Scientist: The target is thiamine biosynthesis protein ThiS from unclassified Candidatus Rokubacteria: MKVILRNPKREVQVAGGRRVKDVLRELEIIPETVLVIRGDTLVTADQMVTDDDTIELRPVMSGGSASRGAPRGEASGEMIGDAS

The starting nanobody is: DVQLVESGGGLVQPGGSLRLSCAASGRTSSTKAVGWFRQAPGKEREFVVAILRGNITLDAVSLEGRFTISRDNAKNTVYLQINSLRPEDTAVYYCASSRQSPVMGLTRPAEYDYWGQGTLVTVSS

All structures and binding outcomes here are computed rather than measured.

Does the binder edit L to Y at position 58, in CDR2, sacrifice binding strength?

Colleague: Yes, predicted strength falls sharply. L58 rests against target R10, whereas the tyrosine variant cannot be placed reliably. The ring may be too bulky for this spot.

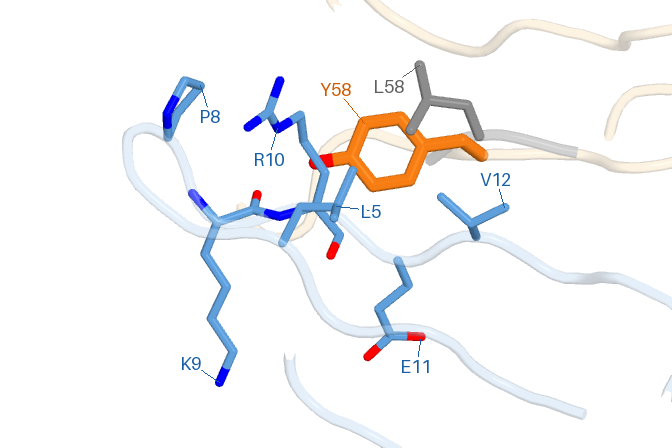
L to Y at position 58 near target R10, E11 and V12, with the old side chain gray, the new one orange and target residues blue. Each close-up shows one of several predicted models, with close polar atoms joined by dashes; the description keeps to bonds found in a majority of the models.

Scientist: Would the binder bind better or worse after T to D at position 107, in CDR3?

Colleague: Better, by prediction, so this becomes the current lead. T107 simply touched target R10; aspartate adds a salt bridge to it and contacts target P8, so complementary charge probably helps. The binder also shifts, pairing its R53 with target E28 and its V61 backbone with that of target K9.

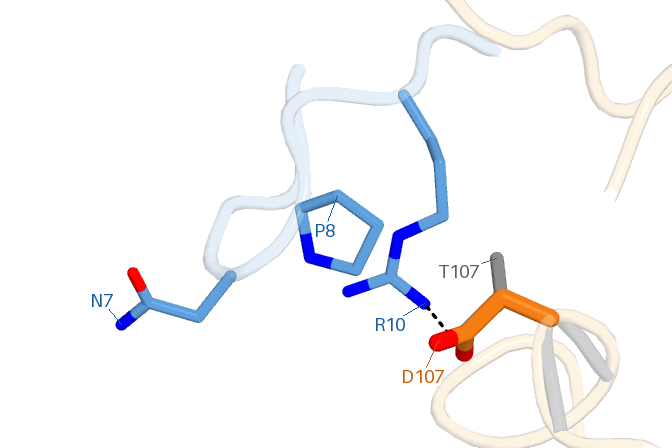
T to D at position 107, with target N7, P8 and R10.

Scientist: How does M to D at position 104, in CDR3, compare with the current lead?

Colleague: It probably underperforms by a wide margin. M104 nestles against target L5, I29 and P59, and its backbone hydrogen-bonds to target R10. Aspartate yields no dependable pose, perhaps because a charge is costly in that hydrophobic patch.

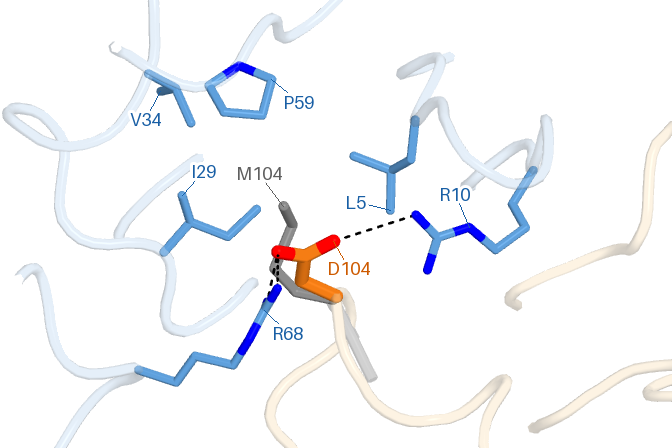
M to D at position 104, with target L5, R10, I29 and P59.

Scientist: Does S to G at position 30, in CDR1, compromise recognition of the target?

Colleague: No, predicted recognition is about the same. The pose moves, but neither residue makes lasting contact with the target. S30 stays.

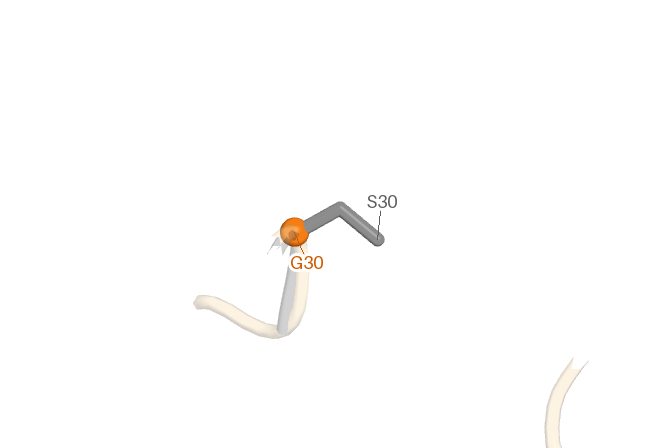
S to G at position 30, with no target residue close enough to draw.

Scientist: Does the binder bind better with G to R at position 54, in CDR2?

Colleague: Yes, it is predicted to, and the edit is kept. Glycine had no stable contact. In an adjusted pose, the long, positive arginine forms a salt bridge with target E26, a likely source of the gain.

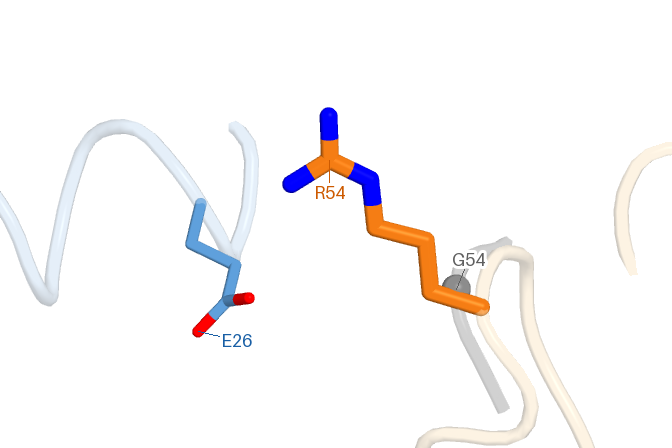
G to R at position 54, with target E26.

Scientist: Could L to P at position 58 give the binder a tighter hold?

Colleague: No, a far looser hold is expected. L58 now lies against target R10 and V12, and with proline the placement becomes uncertain. Proline may lose that packing and distort the backbone where neighboring binder residues pair with a target strand.

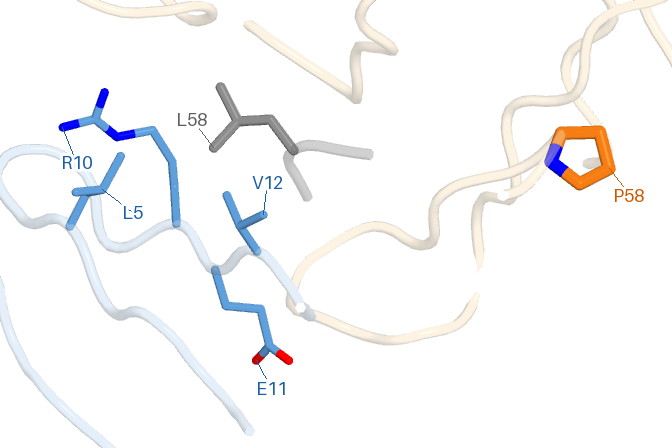
L to P at position 58, with target L5, R10, E11 and V12.

Scientist: Does M to Y at position 104 sacrifice binding strength?

Colleague: Yes, modelled strength drops. Tyrosine still touches target L5 and I29, but loses target L57 and P59 and the backbone bond to target R10. The binder repositions, gaining some contacts and losing others. A rigid ring may fit less well than flexible methionine.

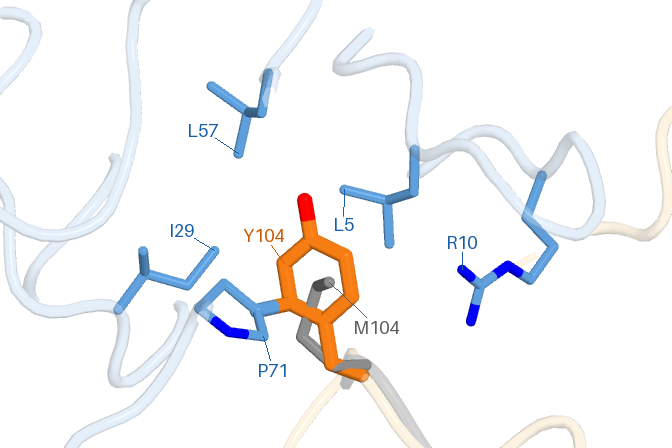
M to Y at position 104, with target L5, R10, I29 and L57.

Scientist: Would binding be better or worse after D to I at position 107?

Colleague: Worse, according to the prediction. The pose shifts, and isoleucine still meets target P8 and R10 but cannot form the salt bridge. That supports the idea that charge matters here beyond packing.

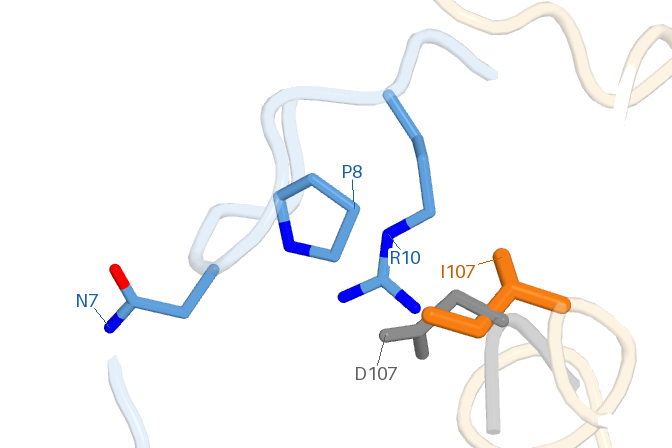
D to I at position 107, with target N7, P8 and R10.

Scientist: Evaluate L to T at position 58 against the current lead.

Colleague: It probably underperforms badly. Leucine's packing against target R10 and V12 gives way to a complex with no trustworthy arrangement. Shorter and more polar, threonine may fill that space poorly.

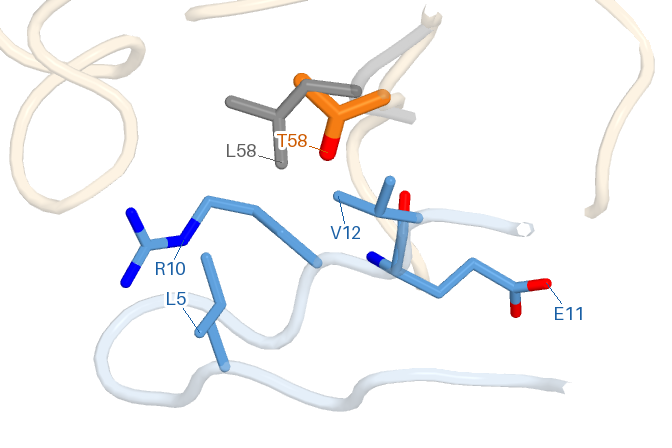
L to T at position 58, with target L5, R10, E11 and V12.

Scientist: Does G to L at position 105, in CDR3, compromise recognition?

Colleague: No, predicted recognition improves, and L105 joins the current lead. Glycine had no consistent contact, and leucine only grazes target R10 in a shifted pose, so the contacts don't explain the gain.

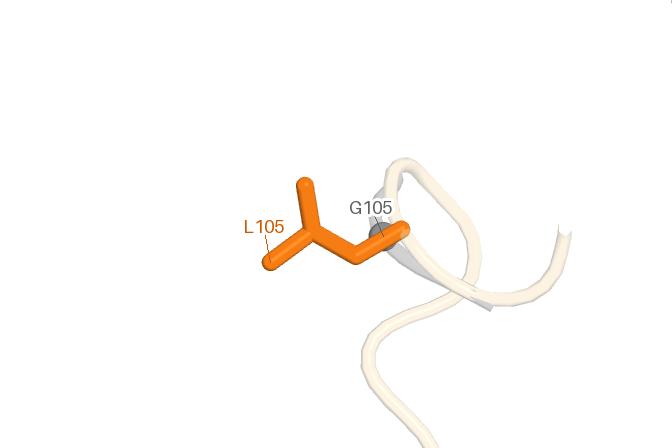
G to L at position 105, with no target residue close enough to draw.

Scientist: This step combines T to I at position 31, P to R at position 102 and M to Q at position 104. Does the binder bind better?

Colleague: Yes, computed binding improves, and all three carry forward. Binder T31 and P102 had no regular partners. Now I31, in CDR1, leans on target M79 and pairs backbones with target I80, while R102, in CDR3, touches target E28. Q104 keeps target I29 and the backbone bond to target R10, but gives up methionine's other packing.

As the pose shifts, binder T28, S29 and V34 also engage the target's tail, while binder F47, L58 and V61 lose some interactions. The hold on the tail may outweigh those losses, but no single edit can take the credit.

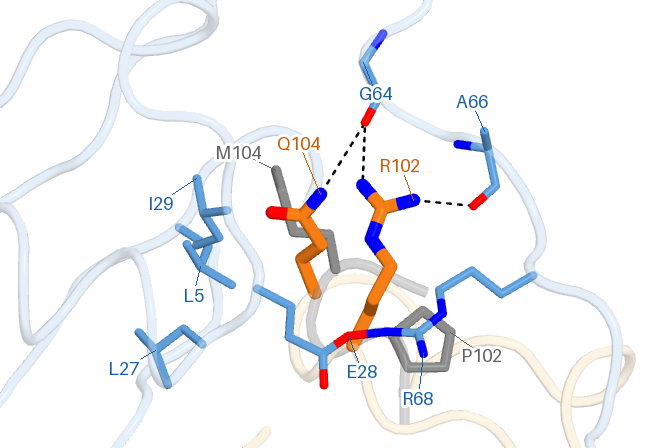
M to Q at position 104 and P to R at position 102, with target L5, L27, E28 and I29.

Scientist: Could S to Q at position 29, L to G at position 52 and L to N at position 58 together tighten the hold?

Colleague: No, the predicted hold is much looser, with no convincing pose. In the current lead, S29 contacts target A75 and G77, L52 brushes target I80, and L58 meets target R10. Earlier steps make losing L58 a suspect, though this one doesn't isolate it.

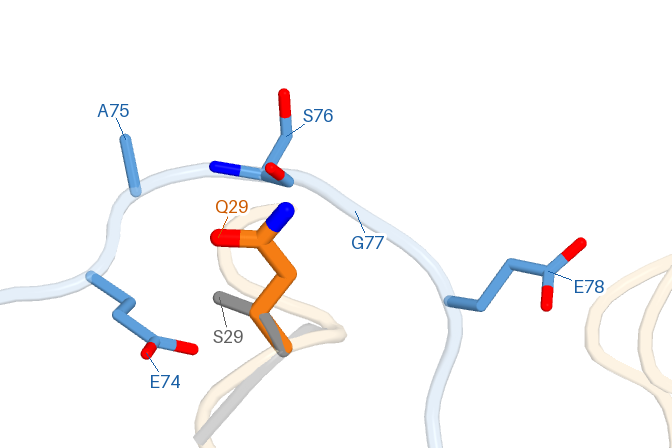
S to Q at position 29, with target E74 through E78.

Scientist: Does R to Y at position 54 sacrifice binding strength?

Colleague: Yes, expected strength declines. R54 now bridges to target E26 and also hydrogen-bonds with target D82. Tyrosine touches both and adds bonds to the backbone of target A83 and S84, but these apparently cannot replace the salt bridge.

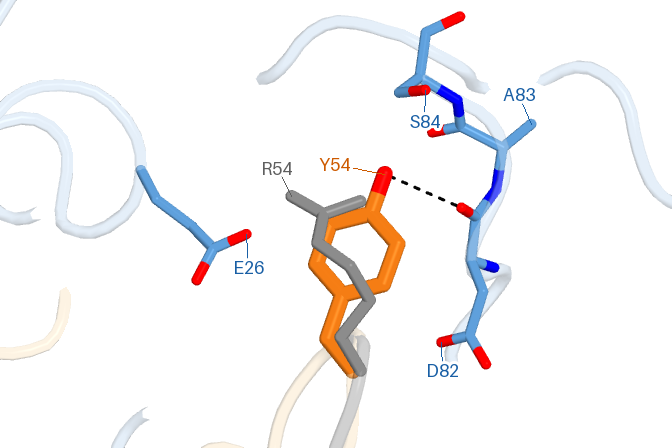
R to Y at position 54, with target E26, D82, A83 and S84.

Scientist: Would binding be better or worse after R to N at position 54, T to M at position 57 and R to Y at position 102?

Colleague: Far worse, as modelled. N54 loses the salt bridge to target E26, M57 in CDR2 loses the backbone pairing with target Q13, and Y102 no longer touches target E28. The binder shifts and sheds contacts with target G77 and M79 too. The effects of the three edits can't be separated.

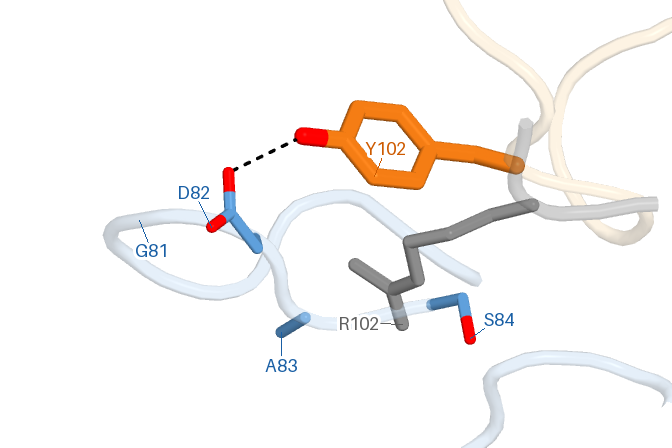
R to Y at position 102, with target G81 through S84.

Scientist: How does R to G at position 54 compare with the current lead?

Colleague: It probably underperforms. Restoring glycine removes the salt bridge to target E26 and leaves only a faint contact with target D82, again suggesting that arginine's charge and reach matter.

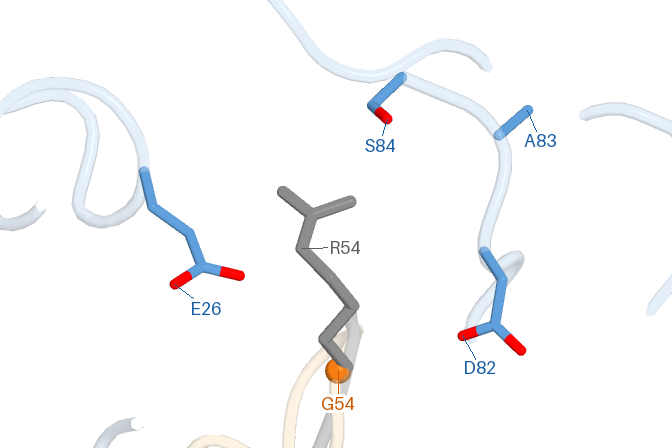
R to G at position 54, with target E26 and D82 through S84.

Scientist: Does R to S at position 108, in CDR3, compromise recognition?

Colleague: No, it is predicted to be essentially unaffected. Neither residue keeps contact with the target, and R108 stays.

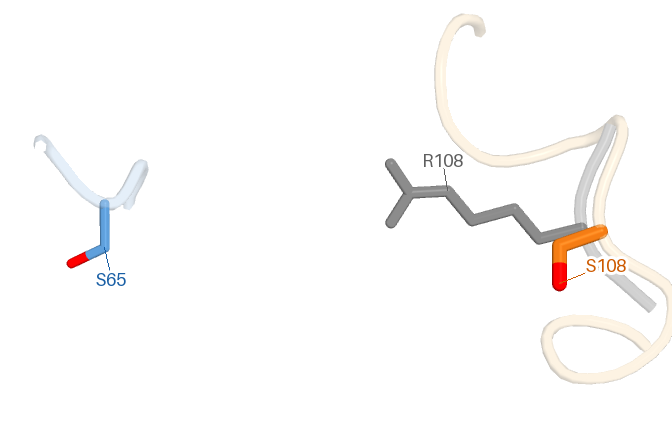
R to S at position 108, with target S65.

Scientist: Does the binder bind better with R to N at position 53, in CDR2?

Colleague: No, predicted binding is worse. R53 forms a salt bridge with target E28 and a hydrogen bond to the backbone of target E26. The shorter, neutral asparagine makes neither. The pose also shifts and CDR1 loses contacts with target G77 and M79, which may add to the cost.

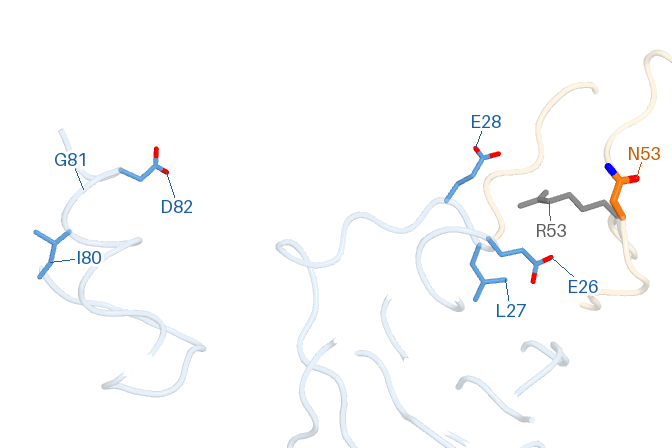
R to N at position 53, with target E26, L27 and E28.

Scientist: Which design comes out best overall?

Colleague: The one carrying I31, R54, R102, Q104, L105 and D107. It is predicted to bind far better than the start, with a confidently modelled interface: DVQLVESGGGLVQPGGSLRLSCAASGRTSSIKAVGWFRQAPGKEREFVVAILRRNITLDAVSLEGRFTISRDNAKNTVYLQINSLRPEDTAVYYCASSRQSRVQLLDRPAEYDYWGQGTLVTVSS

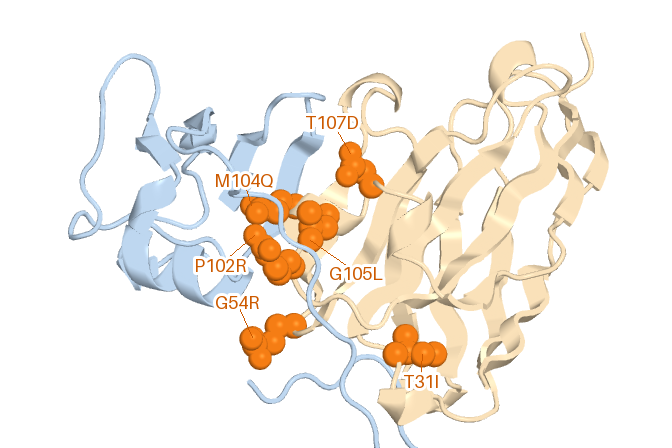
The final complex, with the target pale blue, the binder pale orange and side chains that differ from the start as orange spheres.

Scientist: What does this target want from a binder?

Colleague: The predictions favor complementary charges: binder R53 and R54 facing target E28 and E26, and binder D107 facing target R10. Every neutral alternative tried at those positions fares worse.

They also favor backbone pairing of binder T57 and D59 with target Q13 and E11, alongside aliphatic packing from binder I56, L58 and V103. Position 58 looks especially demanding, since tyrosine, proline and threonine each cost a great deal. At binder position 104, a flexible, uncharged methionine or glutamine seems suitable, though glutamine appears only with other edits; aspartate and tyrosine are disfavored. Leucine is preferred over glycine at position 105, for unclear reasons.

Finally, the best model holds the target's tail through CDR1, including I31, and framework residues R71, N73 and N76, although their individual contributions are untested.